# Fitting a nanobody to the PRC barrel of RimM

An exposed β-strand poses two chemical problems at once: its backbone needs hydrogen-bond partners in the right geometry, and the greasy side chains around it need covering without stranding nearby polar groups. That is the situation at this site on the PRC barrel domain of ribosome maturation factor RimM from Clostridium botulinum.

Target sequence: EADTHYVVDLVGCMVYDSDNVELGKIFDVISTPSNDVYWIKEPKQLLIPVLKDIVLDINIDNKKIVIKPVRQW

Starting nanobody: QVQLVESGGGLVQAGGSLRLSCAVSGRTSSISMAGWFRQAPGKEREFVATIVVTVDLILYADSVKGRFTISRDTAKNMVFLQMNSLKIEDTALYYCAVQLEGFGIELESEGTYDYWGQGTQVTVSS

Predicted structure:
């Protein structure tokens, strides 16, 4: 239920890294046994594991998500 | 900690088919992504296809979608690229590439892949 709620709210959110680099909008959320994964299709195809040390902030109201810069993962 | 050897390239007429193989040896239990890139003469190396093992996702470049199929045989540590309906534009040196122990997020970027083979030539004639 919580996962279903977050998926509906997450699709379409814009993802930025903490250096304010725009990465793209969430196209879909993939469930795995270990963690959820954000899938961005444009401008480049990206997969972002939803982990505490990678996904830094989720603001559903502003449709904005902040992640750690990829080079730091 | 891994080595990749591509094979299966060759000369083929347009409309034909080839199957490329990539033998992966070494620490193969840690592969998180396996894919193919290609480089045509005078051009930059470009993404072709990848398998993201951790989420069972398969992606293709638009130029090959519907014609190429990537697959793997985990028991034999092989990665394959079935290429059908080949076009002259598919002529290139094809590289197998893998990422280990990561969760690579830029799926089509060369920098995401840690280990590379030396390539196998595919030449498509009219």

Numbering is sequential along each chain, with no antibody scheme. All structures and effects here come from comparing computed models, and nothing is measured.

Initially, binder Ile105 and Leu107 in CDR3 pair backbones with target Leu47 and Gln45. From CDR2, Val52, Val55, Leu57 and Leu59 cover target Ile30, Thr32, Val37, Trp39, Gln45 and Leu47. Each mutant is compared with the baseline, the best design so far, and every replacement is in the binder.

## Mutant 1

Swapping in Ser32 to Phe, Gln99 to Asn, Phe103 to Gly and Gly104 to Ile is predicted to make a far stronger binder. The pose shifts. Position 103 gives up its packing on target Val37, Leu47 and Pro49, while Ile104 reaches target Ile54, Lys68 and Val70, a largely nonpolar patch that glycine could not cover. Binder Glu106 gains a salt bridge to target Lys44, and binder Ile105 leaves target Val70 and Trp73.

Binder Phe32 and Asn99 contribute little direct contact. Moving the hydrophobic side chain along by one residue plausibly explains the gain, though no replacement is isolated. All four enter the baseline.

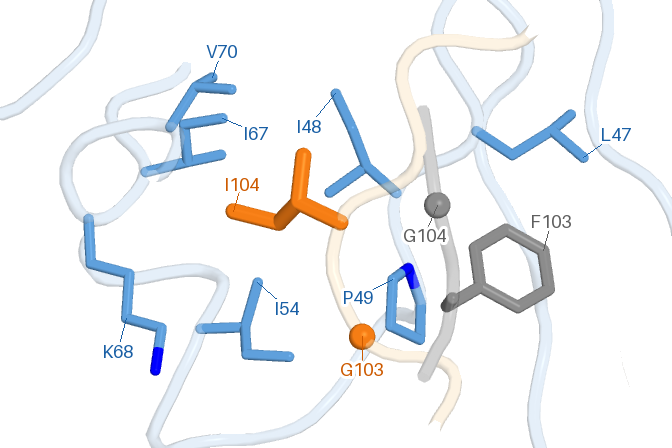
Gly104 to Ile and Phe103 to Gly near target Leu47, Ile54, Lys68 and Val70, with the old binder laid onto the new pose, old side chains gray, new ones orange and target residues blue. Each close-up shows one of several predicted models, with close polar atoms joined by dashes; the text counts only contacts that most of the models share.

## Mutant 2

With Glu106 to Pro, the modelled association deteriorates sharply. Glutamate lies against target Lys44 and Leu46 and pairs with the lysine's charge; with proline, no reliable complex emerges. Besides removing that charge, proline probably distorts the backbone between the two strand-pairing residues. The baseline stands.

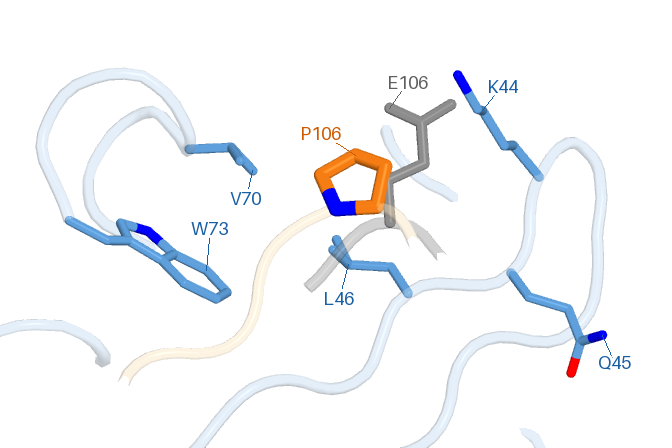
Glu106 to Pro beside target Lys44, Gln45 and Leu46.

## Mutant 3

Ile105 to Met, placed in the baseline, appears favorable to predicted binding. Both residues make the same backbone hydrogen bond to target Leu47. The differences lie elsewhere: binder Glu101 forms a salt bridge with target Arg71, and binder Ile104 adds target Leu46. An unbranched, flexible side chain may let the loop settle better. Met105 is carried forward.

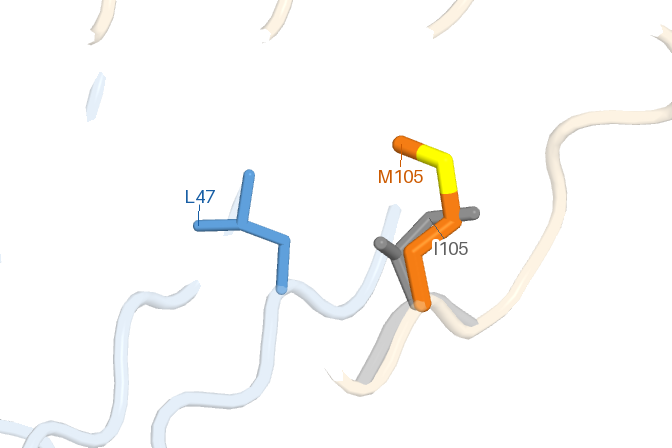
Ile105 to Met beside target Leu47.

## Mutant 4

Introducing Val55 to Met, Ile104 to Trp, Leu107 to Tyr and Thr112 to Tyr is expected to leave a much weaker binder. The nanobody docks differently. Trp104 keeps target Leu46 and Val70 but exchanges Ile48, Ile54 and Lys68 for Leu23 and Lys44. Tyr107 loses leucine's packing and its backbone bond to target Gln45. Met55 trades target Val37 for Trp39, and Tyr112 only grazes target Leu47. The added bulk seems incompatible with the earlier fit, and none is kept.

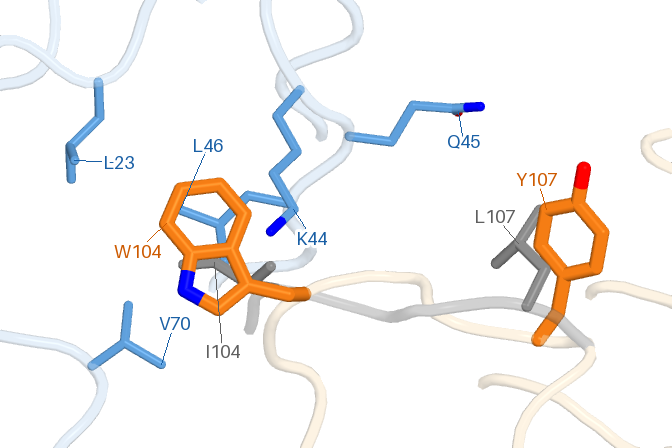
Ile104 to Trp and Leu107 to Tyr near target Leu23, Lys44, Gln45, Leu46 and Val70, with the old binder laid onto the new pose.

## Mutant 5

With Thr54 to Val, Val55 to Ile, Glu101 to Asp and Glu108 to Tyr, computed association falls off steeply. Ile55 adds target Leu47 and Tyr108 hydrogen-bonds to target Gln45, while Val54 still just brushes target Thr32. However, the shorter Asp101 loses the bridge to target Arg71, and binder Leu57, Leu59 and Ile104 lose target Leu47, Gln45 and Leu46, respectively. Local gains apparently come at the neighbors' expense, so the baseline remains.

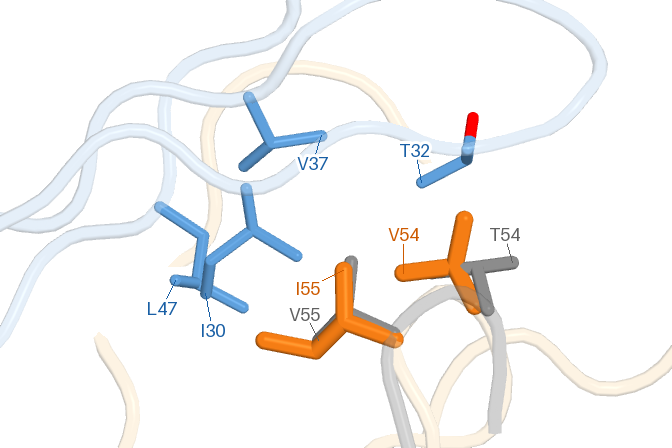
Val55 to Ile and Thr54 to Val near target Ile30, Thr32, Val37 and Leu47.

## Mutant 6

The pair Ile104 to Phe and Glu106 to Trp looks strongly unfavorable to modelled binding. No dependable pose is found. Aromatic rings displace both the isoleucine nestled among the target's aliphatic residues and the acid paired with target Lys44. Either could be responsible, and both are dropped.

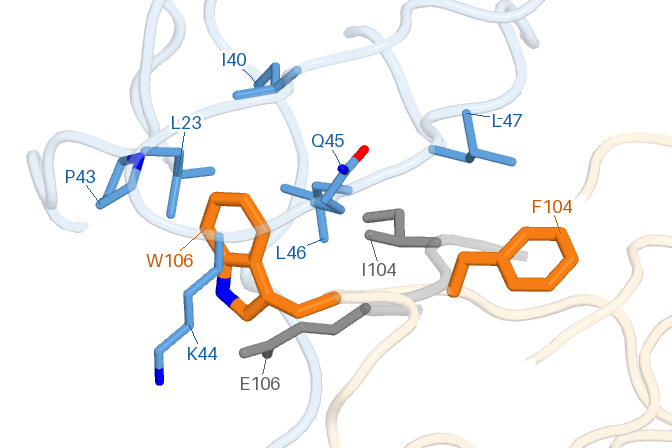
Ile104 to Phe and Glu106 to Trp near target Lys44, Gln45, Leu46 and Leu47, with the mutant laid onto the earlier pose.

## Mutant 7

Swapping Val55 to Phe gives a weaker predicted binder. The ring keeps target Ile30 and reaches Thr32 and Leu47, but loses Val37, and binder Glu101 parts from target Arg71. Perhaps this surface seats a compact side chain better than a broad ring. Valine stays.

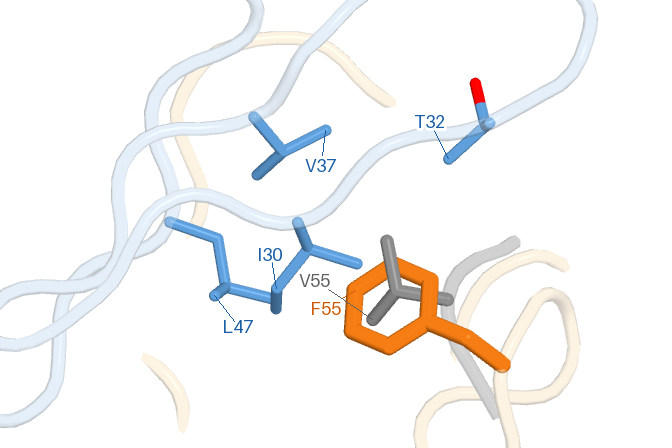
Val55 to Phe among target Ile30, Thr32, Val37 and Leu47.

## Mutant 8

With Leu59 to Phe, the association seems to deteriorate in the model. Phenylalanine retains target Gln45 and adds Trp39, but neighboring binder Leu57 comes off target Leu47. An aromatic contact at the edge may be poor compensation for uncovering the central leucine. The baseline is unchanged.

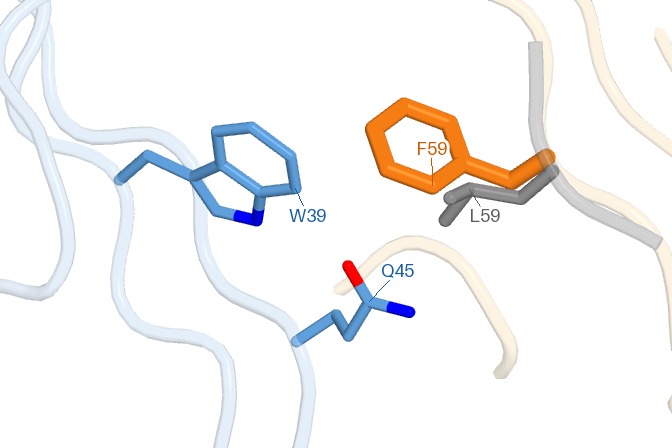
Leu59 to Phe beside target Trp39 and Gln45.

## Mutant 9

Together, Val52 to Arg, Ile104 to Glu, Met105 to Thr and Glu106 to Leu are predicted to be very unfavorable to binding. The complex cannot be placed with confidence. Charges now occupy two positions that covered nonpolar target surface, while leucine removes the partner of target Lys44. That reversal of polarity is a likely cause, though individual effects are unresolved. All are discarded.

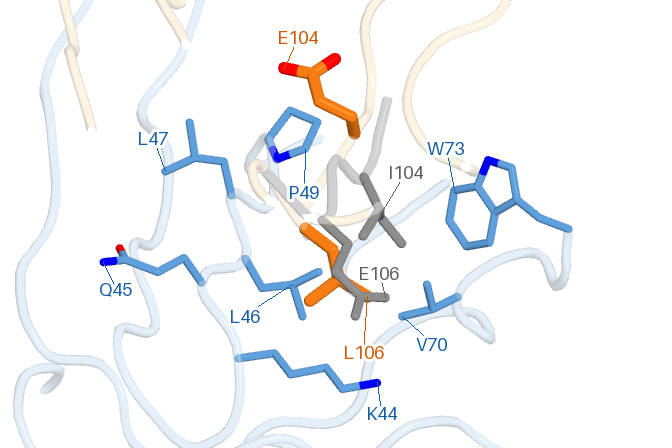
Ile104 to Glu and Glu106 to Leu near target Lys44, Leu46 and Val70, with the mutant laid onto the earlier pose.

## Mutant 10

Putting in Gly111 to Met should leave about an equally good binder, by the calculation. Methionine rests on target Trp73, which glycine scarcely reaches, but the bridge from binder Glu101 to target Arg71 disappears. The two effects may cancel, and glycine is retained.

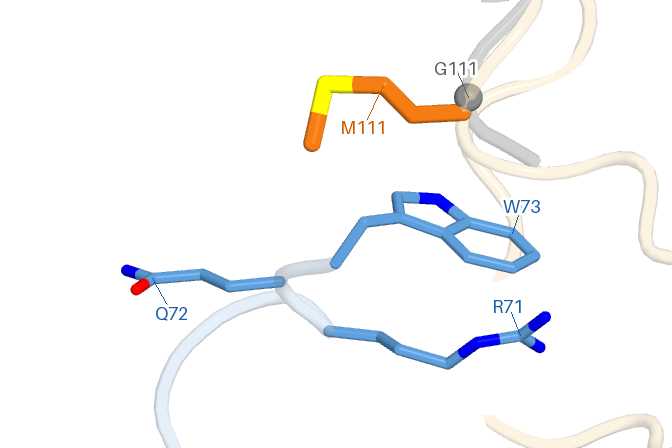
Gly111 to Met near target Arg71, Gln72 and Trp73.

## Mutant 11

With Gly103 to Val, Met105 to Leu, Gly111 to Val and Thr112 to Trp, predicted association worsens greatly. Leu105 keeps its backbone bond and, like Trp112, covers target Val70 and Trp73; the new valines make little or no contact. As the pose shifts, binder Phe32 meets target Thr32 and Val37, and binder Ile104 meets Leu47. But binder Val52 and Leu57 leave target Leu47, and binder Val55 leaves Val37. The new packing apparently cannot replace the CDR2 grip, and the baseline holds.

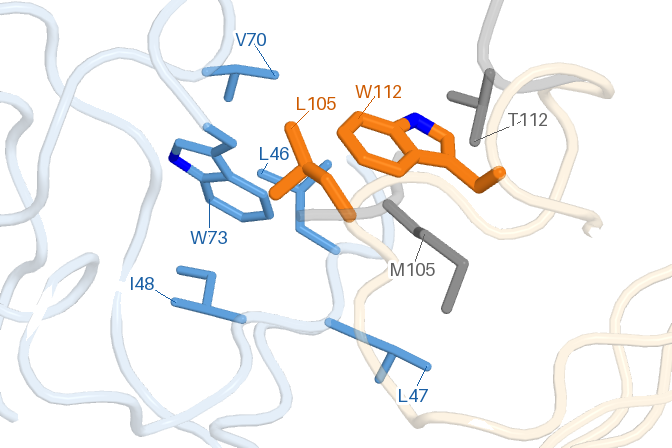
Met105 to Leu and Thr112 to Trp near target Leu46, Leu47, Val70 and Trp73.

## Mutant 12

Ile104 to Trp with Tyr113 to Phe appears highly unfavorable to computed binding. No credible pose results. Binder Tyr113 has no steady contact to lose, whereas Ile104 is closely surrounded by target residues. Suspicion therefore falls on the indole, consistent with the other aromatic mutants at 104. Neither replacement is kept.

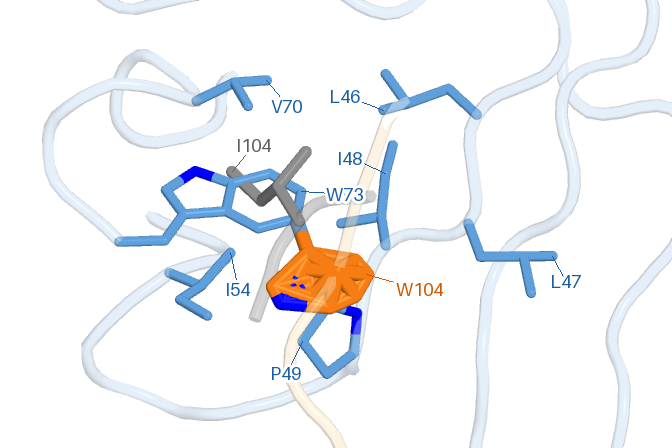
Ile104 to Trp near target Leu46, Ile48, Ile54 and Val70.

## Mutant 13

Swapping in Leu57 to Ser and Glu101 to Arg is expected to weaken the binder. Small, polar serine abandons target Trp39 and Leu47. Arginine cannot salt-bridge to target Arg71 and merely skims Pro49 and Trp73 in a different pose. Either loss could matter, and the baseline stays.

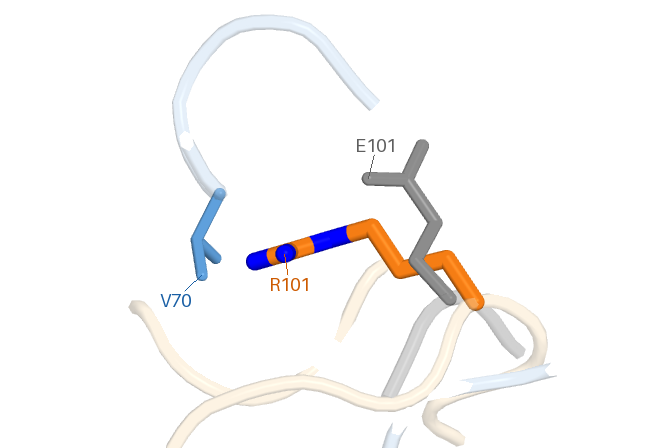
Glu101 to Arg with target Val70, the old binder laid onto the new pose.

## Mutant 14

With Val55 to Met, Met105 to Val, Glu106 to Ser and Leu107 to Trp, the modelled association declines. Met55 trades target Ile30 for Thr32 and Leu47, and Val105 keeps its backbone bond while packing on Leu47. Ser106 hydrogen-bonds to the target Gln45 backbone and touches Trp73, but forfeits the Lys44 bridge. Trp107 gains target Trp39 and loses the backbone bond to Gln45.

Binder Leu57, Leu59 and Ile104 also shed contacts, suggesting that the newcomers disturb established packing. None is adopted.

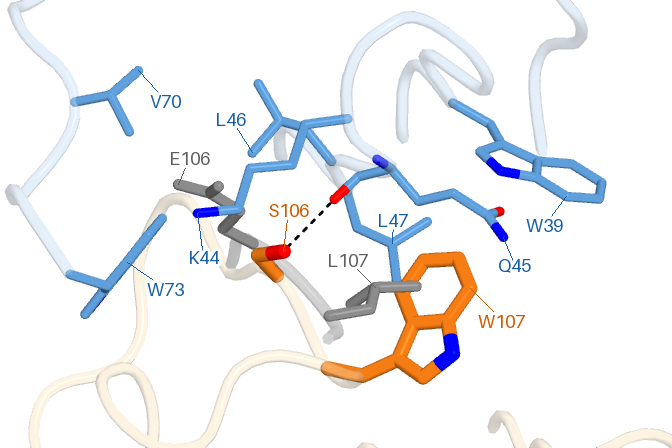
Glu106 to Ser and Leu107 to Trp near target Trp39, Lys44, Gln45, Leu47 and Trp73.

## Mutant 15

On its own, Met105 to Trp is predicted to be severely unfavorable to binding. Methionine's steady contact is through its backbone, to target Leu47, yet tryptophan leaves no trustworthy pose. A rigid indole may be too large to let the strands pair. Methionine remains.

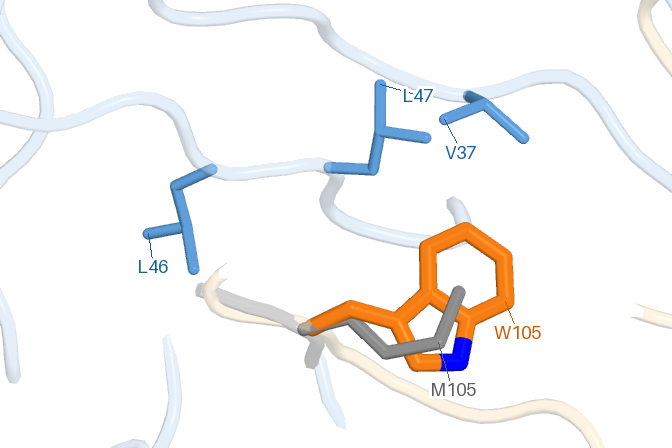
Met105 to Trp near target Val37, Leu46 and Leu47.

## Mutant 16

Bringing in Met33 to Ala and Val55 to Pro yields a stronger predicted binder. Pro55 keeps target Ile30 and Val37 and adds Leu47, while binder Thr54 settles onto target Thr32. Binder position 33, in CDR1, makes no steady contact either way.

Isoleucine, phenylalanine and methionine at 55 also reach Leu47 in poorer mutants, so that contact alone is no explanation. Proline may favorably shape CDR2, or alanine may act indirectly. Both join the baseline.

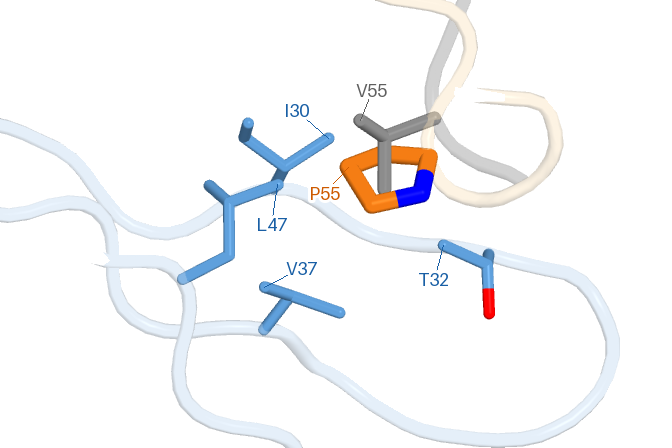
Val55 to Pro among target Ile30, Thr32, Val37 and Leu47.

## Mutant 17

With Gly103 to Phe, computed association deteriorates drastically. Glycine sits lightly against target Leu47, Pro49 and Ile54, and restoring the ring leaves the pose undetermined. Phenylalanine packs here in the starting design, next to Gly104, so the trouble presumably depends on context: beside Ile104, the loop may need glycine's smallness or flexibility. Glycine is kept.

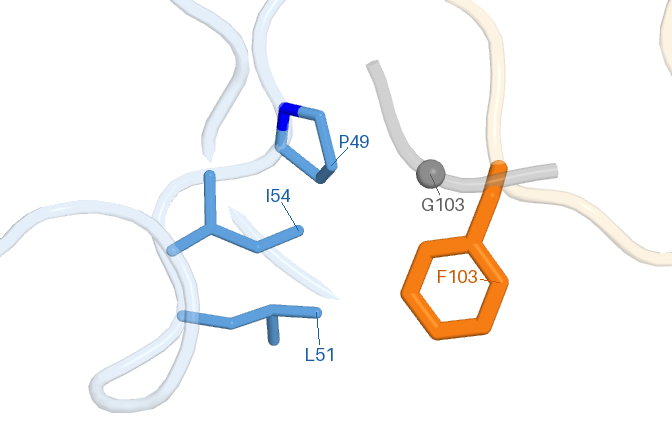
Gly103 to Phe near target Pro49, Leu51 and Ile54.

## What this target asks of a binder

Mutant 16 is the best design, with a confidently modelled interface and far better predicted binding than the start. It carries Phe32, Ala33, Pro55, Asn99, Gly103, Ile104 and Met105.

Final nanobody: QVQLVESGGGLVQAGGSLRLSCAVSGRTSSIFAAGWFRQAPGKEREFVATIVVTPDLILYADSVKGRFTISRDTAKNMVFLQMNSLKIEDTALYYCAVNLEGGIMELESEGTYDYWGQGTQVTVSS

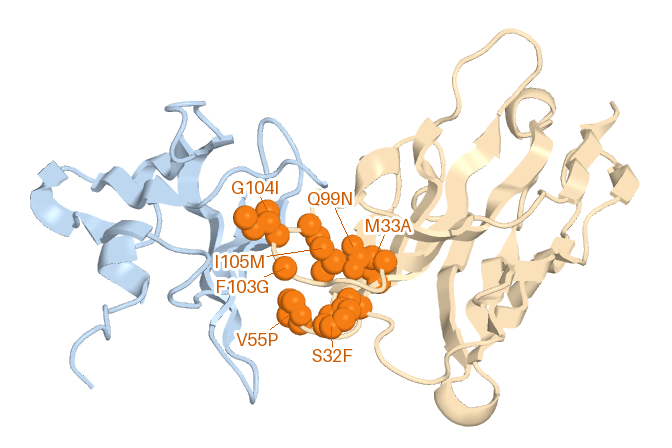
The final complex, with the target pale blue, the binder pale orange and side chains that differ from the start as orange spheres.

The predictions favor a CDR3 that pairs with the target backbone, through binder Met105 to target Leu47 and binder Leu107 to target Gln45. They favor a branched aliphatic residue at 104, preceded by glycine, against target Leu46, Ile48, Ile54, Lys68 and Val70, and an acid at 106 facing target Lys44.

In CDR2, they favor moderate-sized nonpolar residues: Pro55 over target Ile30 and Val37, Val52 and Leu57 over target Leu47, and Leu59 against target Gln45. They disfavor aromatic rings at binder 55, 59 and 105, or at 103 beside Ile104, and proline at 106. From combined mutants only, they also argue against aromatics at 104 and 107, charges on the greasy patches, and extra contact with target Trp73 that costs CDR2 its hold on Leu47.